A nanobody against the allosteric domain of Dietzia LeuA

The surface covered by this nanobody combined the exposed edge of a beta sheet, the first turns of two helices and several nearby loops. It belonged to the allosteric (dimerisation) domain of a Dietzia protein of the 2-isopropylmalate synthase (LeuA) type. Structures and effects alike were determined by computation, not by experiment.

Target sequence: MEQFTRTFTAAQAESHSPASSRTTTERRIHPYTRRFERPLPPAFAAESAGMTWRTFCSTYAPENGPLRLRDWNDRALGRGEHHFEAIFSTTCSDASAVRAQATASGAIAACSEMLHGLGYGIEIERFHQHHRGSTWATMLYCTTGGNPEGAWAIGLGENSAEASVKAMLSAVARLY

Starting nanobody: EVQLVESGGGLVQAGGSLRLSCVASGITISNKDMAWYRQPPGNERDWVATILGGKTFYADSVKGRFTVSRDNAKNTLYLQMNSLEPEDTATYYCWDQNHQIWGQGTLVTVSS

Predicted starting complex, target first:
Amino acid sequence: MEQFTRTFTAAQAESHSPASSRTTTERRIHPYTRRFERPLPPAFAAESAGMTWRTFCSTYAPENGPLRLRDWNDRALGRGEHHFEAIFSTTCSDASAVRAQATASGAIAACSEMLHGLGYGIEIERFHQHHRGSTWATMLYCTTGGNPEGAWAIGLGENSAEASVKAMLSAVARLY
Amino acid sequence: EVQLVESGGGLVQAGGSLRLSCVASGITISNKDMAWYRQPPGNERDWVATILGGKTFYADSVKGRFTVSRDNAKNTLYLQMNSLEPEDTATYYCWDQNHQIWGQGTLVTVSS
């Protein structure tokens, strides 16, 4: 049985100050690129240009969306399928939570199915992922089924599945 | 036990092509989230491409030159690499996002 560990949030990654004597005003090195030494996708970089790390994280990895992950578990069912269970708090009030489950081949498919069943369906239109040290970042451009306007979102975690599930919840927060 | 085995690497001239294979055993890869990463000499692994079900996504540095595909009957993930550049020199790894499993890697060297 595999379970997400409580490890890493966007807020916990905010240790670096961008200020220096050579402030890069003529280049404006993106704070994401400074931390991961990888460029954001061009459209994402352009949209978020000039942001501090704190503003970038609060915009694209908001912690106050309609669903926050409280618990995530899976168990193998054989032949590559898993049963996933999640508990989401509904962040209008910390007092409420919802349980969701899905059978899927992996965490992203399971999360997509759970979100759809809860009325927070999203479609992943663009996907990027970076790994540096023990930190994983998933960047998504998502839309809803009935609205052509999409949003970028990011998730950070200690593994690729965690980062991706968090990115999907960030996308929900930005789209709903 | 789940295993991913990459093959197809080698030495190639700039502008050339290679096709990498990743054969999975112990899991079936149809509809699974799979990826290719590469580790250039002296660097950490960089994301190259991901297949999520039927959709494919690429790093900007390889978009238009690389194509990921899979053959479900052979339980094999492919990376077709065209217009290779010296910067593509790396050990290429297959990645199973859900099991958090790397393959052993296959070396691609692109000479100028």

Numbering runs sequentially along each chain, with no antibody scheme. Edited positions are the binder's, and other residues are the target's unless stated otherwise. Each mutant was made from and compared with the reference, the best design up to that point.

The first mutant changed leucine 52 to isoleucine and glutamine 97 to asparagine. The leucine, in CDR2, had rested against Ile108 and Phe127, while the glutamine, in CDR3, had hydrogen-bonded to Gln129 and touched Ser160. Predicted binding was greatly reduced, and no reliable complex emerged. Branching nearer the backbone may have fitted the hydrophobic patch poorly, but the edits could not be separated.

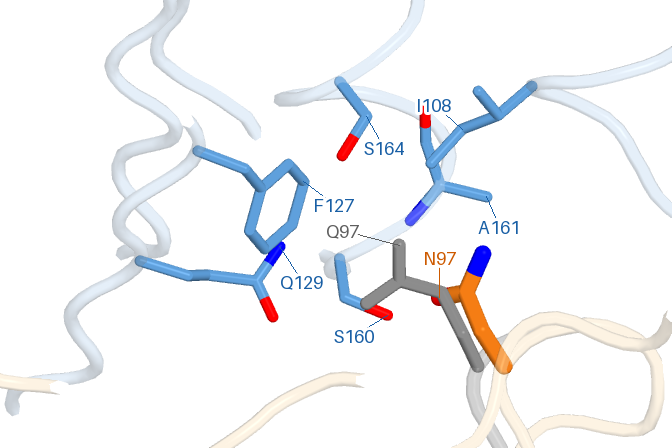
Glutamine 97 to asparagine, overlaid on the reference pose near Gln129 and Ser160, with the old side chain gray, the new one orange and target residues blue. Dashes in these pictures mark polar contacts in a single prediction; a bond that most other predictions lack is treated as absent in the text.

Glutamine 97 to asparagine was then paired with aspartate 33 to glutamate, in CDR1, where the aspartate had only grazed Ile108 and Ala109. Predicted binding was improved, and this mutant became the reference. The glutamate lay against Gly106 and Ile108 and hydrogen-bonded to the backbone of Ala107, Ile108 and Ala109. The asparagine gave up Gln129 for bonds to Ser160 and the Ala161 backbone. A helix's first turn exposes amide groups that suit a carboxylate, and the extra methylene probably brought them within reach, although neither edit was tested alone.

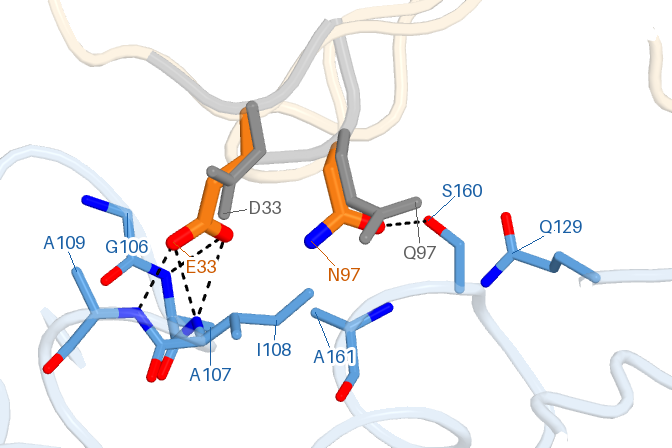
Aspartate 33 to glutamate and glutamine 97 to asparagine, with Gly106 to Ala109, Ser160 and Ala161.

Next came glutamate 33 to leucine, at that helix tip, and tryptophan 95 to arginine. The tryptophan had leaned on Trp136 and hydrogen-bonded to Ser160. The mutant ranked far lower and could not be placed with confidence. A leucine side chain cannot accept hydrogen bonds, and arginine put a charge beside an aromatic surface; either might have been responsible.

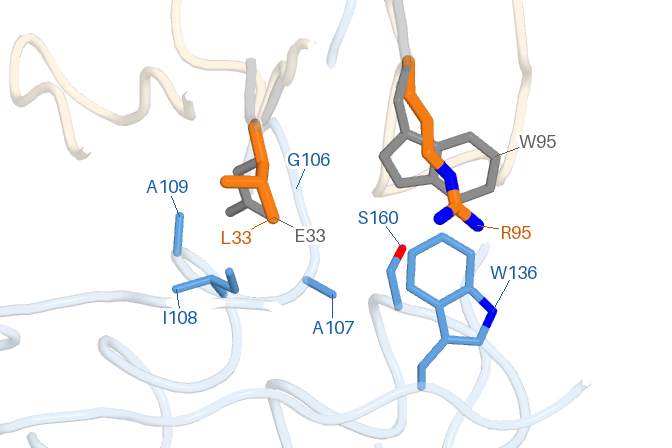
Glutamate 33 to leucine and tryptophan 95 to arginine, overlaid on the reference pose near Ala107 to Ala109, Trp136 and Ser160.

In CDR3, the edits histidine 99 to threonine and glutamine 100 to asparagine were combined. The histidine had contacted His82, and the glutamine had touched Asn159 and bonded to the side chain and backbone of Ser160. Predicted binding was much weaker, with no dependable pose. The shorter amide may have fallen short of Ser160, or threonine may have altered the loop.

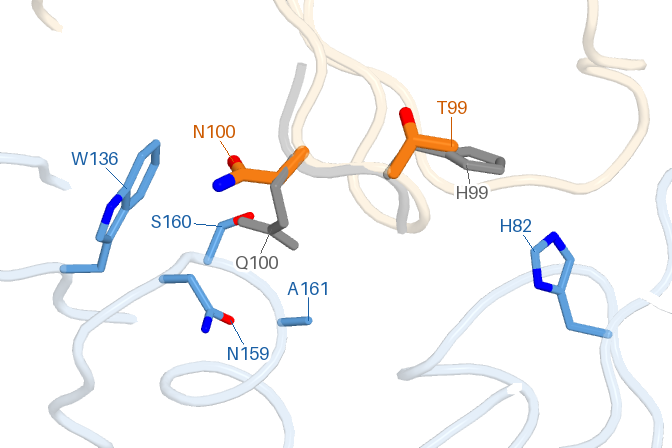
Histidine 99 to threonine and glutamine 100 to asparagine, overlaid on the reference pose near His82, Asn159 and Ser160.

Another mutant carried lysine 32 to glutamine and phenylalanine 57 to tyrosine. The lysine had bonded to the backbone of Gly80 and Ser105, and the phenylalanine had covered Ile124, Arg126 and Phe127 at the sheet edge. It scored below the reference. Tyrosine kept those contacts and added a bond to the Ile124 backbone, but glutamine retained only its bond to Gly80. Elsewhere, the binder's Glu44 approached the like-charged Glu37 of the target, and the binder's Tyr37 left Trp136. These changes plausibly outweighed the new bond.

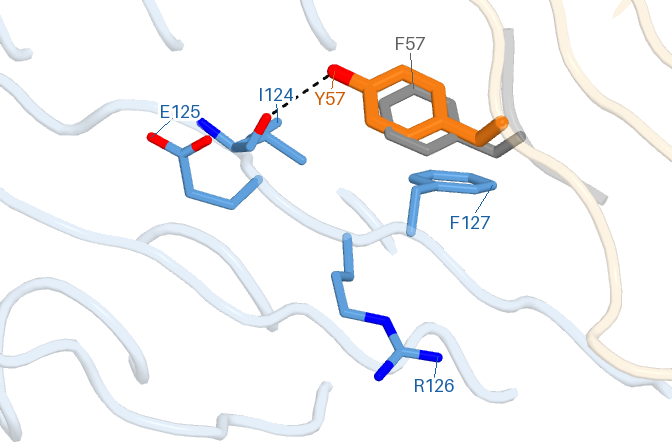
Phenylalanine 57 to tyrosine, with Ile124 to Phe127.

Threonine 50 to serine and phenylalanine 57 to methionine altered two residues that had both met Phe127. Predicted binding fell sharply, and the pose became uncertain. Losing a methyl group and a flat ring together probably left this patch poorly covered.

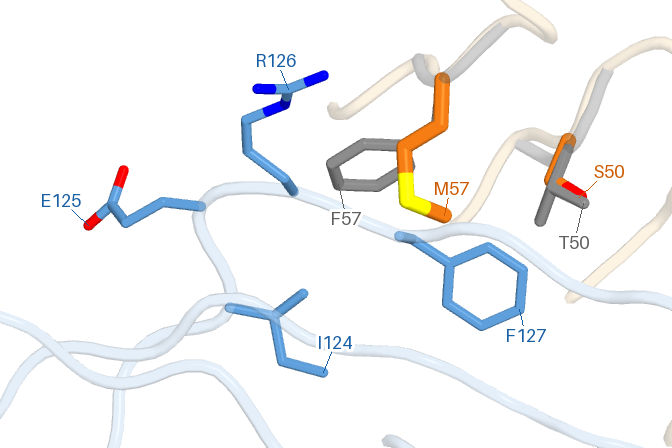
Threonine 50 to serine and phenylalanine 57 to methionine, overlaid on the reference pose beside Ile124 to Phe127.

Asparagine 31 to serine, at a position that had bonded to Ser105 through its backbone, accompanied phenylalanine 57 to lysine at the sheet edge. This mutant scored far below the reference and had no reliable pose. Serine could in principle keep a backbone bond, so suspicion fell on the lysine, which replaced a ring with a positive charge near Arg126.

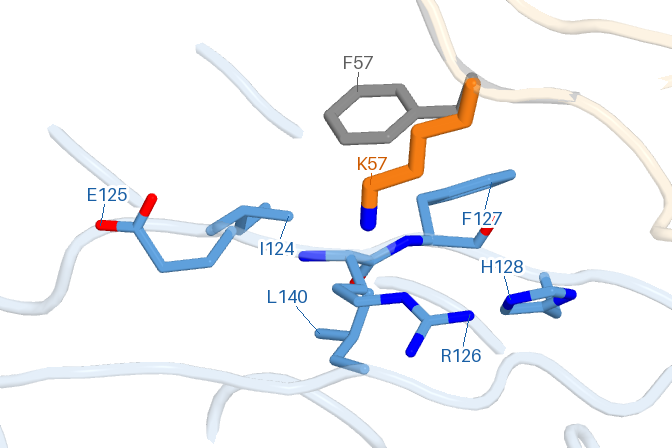
Phenylalanine 57 to lysine, overlaid on the reference pose beside Ile124 to His128.

Glutamate 33 to proline was tried with asparagine 98 to proline. The glutamate had capped the helix, and the asparagine had bonded to His82 and touched Gly106. The design ranked much lower, with no trustworthy complex. Proline offers no polar side chain and restricts the backbone, so either loop may have lost both its bonds and its shape.

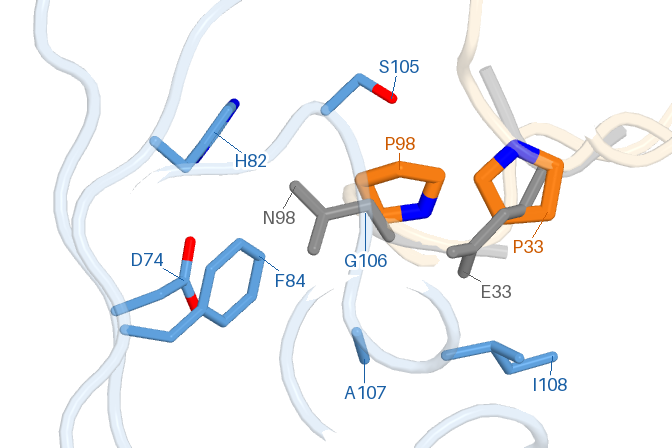
Glutamate 33 to proline and asparagine 98 to proline, overlaid on the reference pose near His82 and Ser105 to Ile108.

The following mutant combined serine 30 to proline, where the serine had just brushed Ser105, with phenylalanine 57 to leucine, over Ile124, Arg126 and Phe127. Predicted binding was greatly reduced, and the binder's position was unresolved. Leucine may be a poor substitute for a flat ring despite being hydrophobic, though proline could also have distorted CDR1.

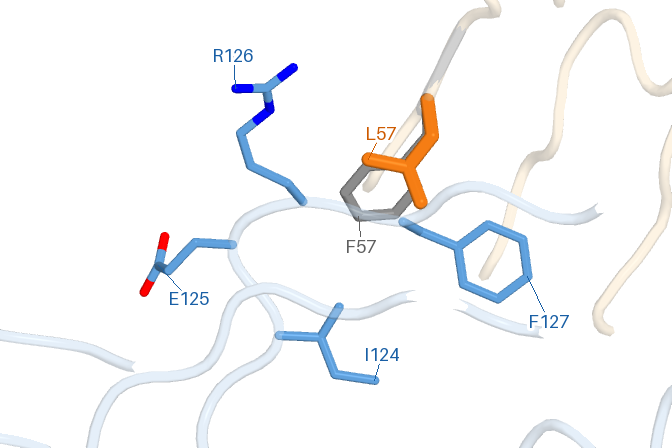
Phenylalanine 57 to leucine, overlaid on the reference pose beside Ile124 to Phe127.

Glutamate 33 to aspartate and asparagine 97 to phenylalanine changed the residues bonded to the two helix tips, at Ala107 to Ala109 and at Ser160 and Ala161. The mutant was predicted to bind far more weakly. Aspartate made only glancing contact, while phenylalanine touched Ile108, Phe127 and Ser160 without hydrogen bonding. The binder's Leu52 lost Phe127, its Trp95 lost Trp136, and its Gln100 traded a bond to Ser160 for one to Asn159. Added hydrophobic contact apparently could not repay the lost bonds and disturbed neighbours.

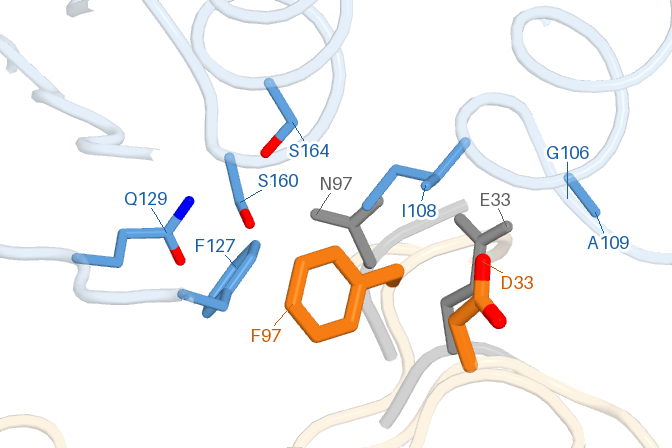
Glutamate 33 to aspartate and asparagine 97 to phenylalanine, with Gly106, Ile108, Ala109, Phe127 and Ser160.

Glycine 54 to serine, at a CDR2 position without lasting target contact, was joined by histidine 99 to leucine, which had lain against His82. Predicted binding was stronger, and both edits passed into the new reference. The serine stayed clear of the target and the leucine scarcely reached His82, though the binder's Asn97 gained a backbone bond to Ser160. The edited residues' contacts did not explain the gain; a change in loop shape was possible.

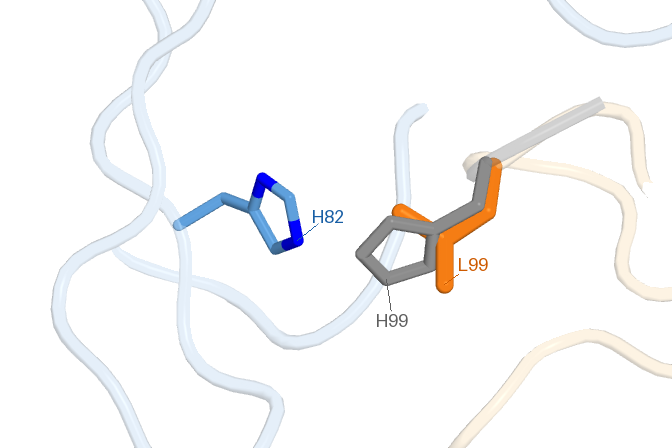
Histidine 99 to leucine, with His82.

Lysine 32 to glutamine returned alongside leucine 52 to valine. The lysine had bonded to Gly80 and Ser105, and the leucine had bridged Ile108 and Phe127. This mutant ranked lower. Glutamine formed neither bond, and valine reached only Ile108. The binder's Thr28 met Arg79 and its Asn98 shifted from Phe84 toward His82 and Ser105, while its Asn97 lost the new backbone bond. Both mutants with glutamine 32 had now fallen behind, suggesting that lysine better suited the loop carbonyls, although the shorter valine may have contributed.

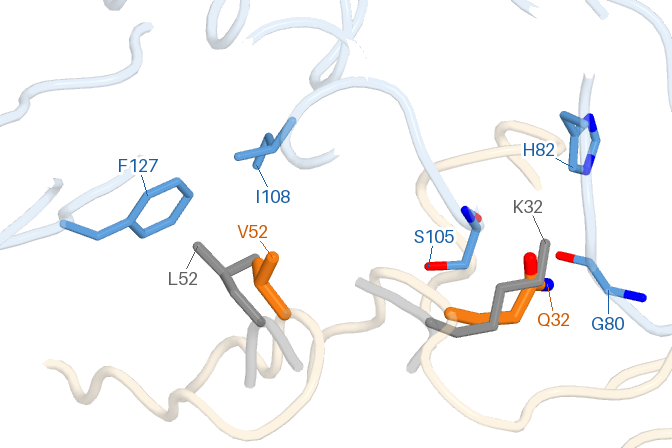
Lysine 32 to glutamine and leucine 52 to valine, with Gly80, His82, Ser105, Ile108 and Phe127.

Serine 30 to aspartate, on the fringe near Ser105, came with phenylalanine 57 to glycine, on the sheet edge. Predicted binding was far weaker, and no convincing pose was found. Every mutant lacking a ring at position 57 had fared this way, which pointed to the ring's importance, though each carried a second edit.

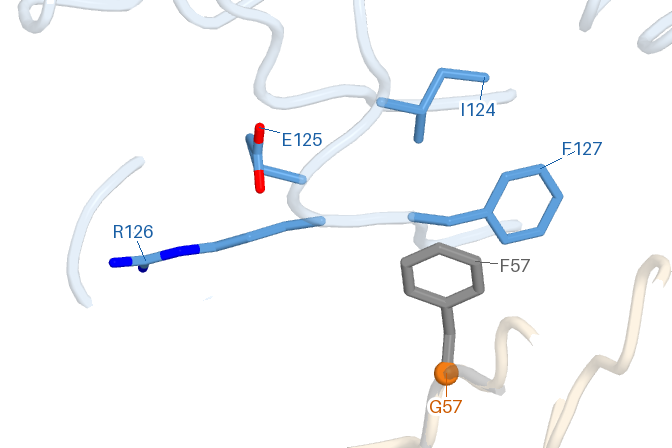
Phenylalanine 57 to glycine, overlaid on the reference pose beside Ile124 to Phe127.

Threonine 28 to glutamate and threonine 50 to isoleucine replaced a residue that had skimmed Arg79 and Gly80 and one that had rested on Phe127. Predicted binding was essentially unchanged, and the reference was kept. Glutamate lay against Arg79 without forming a salt bridge. Isoleucine held Phe127, but the binder's Leu52 lost it, while the binder's Phe57 gained Glu125. Contacts seemed to have been exchanged with little net benefit.

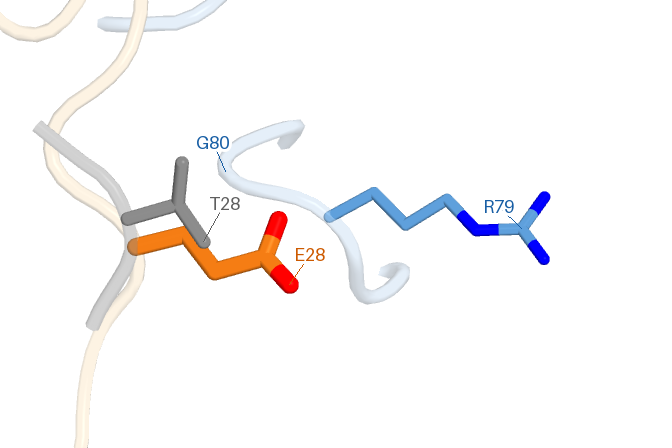
Threonine 28 to glutamate, with Arg79 and Gly80.

Tryptophan 95 to glutamine was combined with asparagine 98 to methionine. The tryptophan had engaged Trp136 and Ser160, and the asparagine had bonded to His82 and touched Phe84 and Gly106. The mutant scored about level with the reference, which was retained. Glutamine kept the Ser160 bond but not Trp136, and methionine spread across His82, Phe84, Gly106 and Ala107. The binder's Asn97 and Gln100 each lost a backbone-mediated bond to Ser160. Methionine's wider contact may have offset these losses.

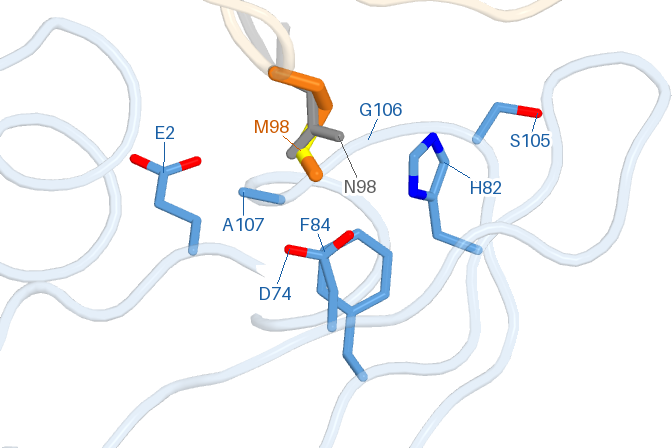
Asparagine 98 to methionine, with His82, Phe84 and Ser105 to Ala107.

The best design overall carried aspartate 33 to glutamate, glycine 54 to serine, glutamine 97 to asparagine and histidine 99 to leucine. It ranked far above the start, with a confidently predicted interface.

Final nanobody: EVQLVESGGGLVQAGGSLRLSCVASGITISNKEMAWYRQPPGNERDWVATILGSKTFYADSVKGRFTVSRDNAKNTLYLQMNSLEPEDTATYYCWDNNLQIWGQGTLVTVSS

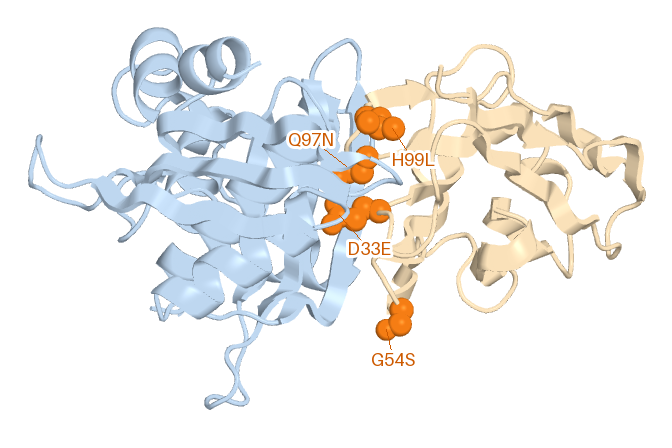
The final complex, with the target pale blue, the binder pale orange and the side chains that differ from the start as orange spheres.

Because edits came in pairs, the lessons for single positions remained inferences. The predictions favored polar groups at both helix tips: glutamate at binder position 33 for the Ala107 to Ala109 backbone, and asparagine 97 and glutamine 100 for Ser160, with a hydrogen-bonding side chain at 95. They also favored an aromatic ring at 57 over the sheet edge, leucine at 52 between Ile108 and Phe127, and lysine at 32 for the Gly80 and Ser105 backbone. The binder's framework added contacts that were never edited, including Trp47 along Phe127 to Gln129, Trp102 against Trp136 and a salt bridge from Asp46 to Arg38. Binder positions 28, 50, 95 and 98 tolerated some substitution. The predictions weighed against removing the ring at 57, shortening or removing the acid at 33, placing beta-branched residues at 52, introducing prolines into these contact loops, and trading helix-tip hydrogen bonds for hydrophobic bulk.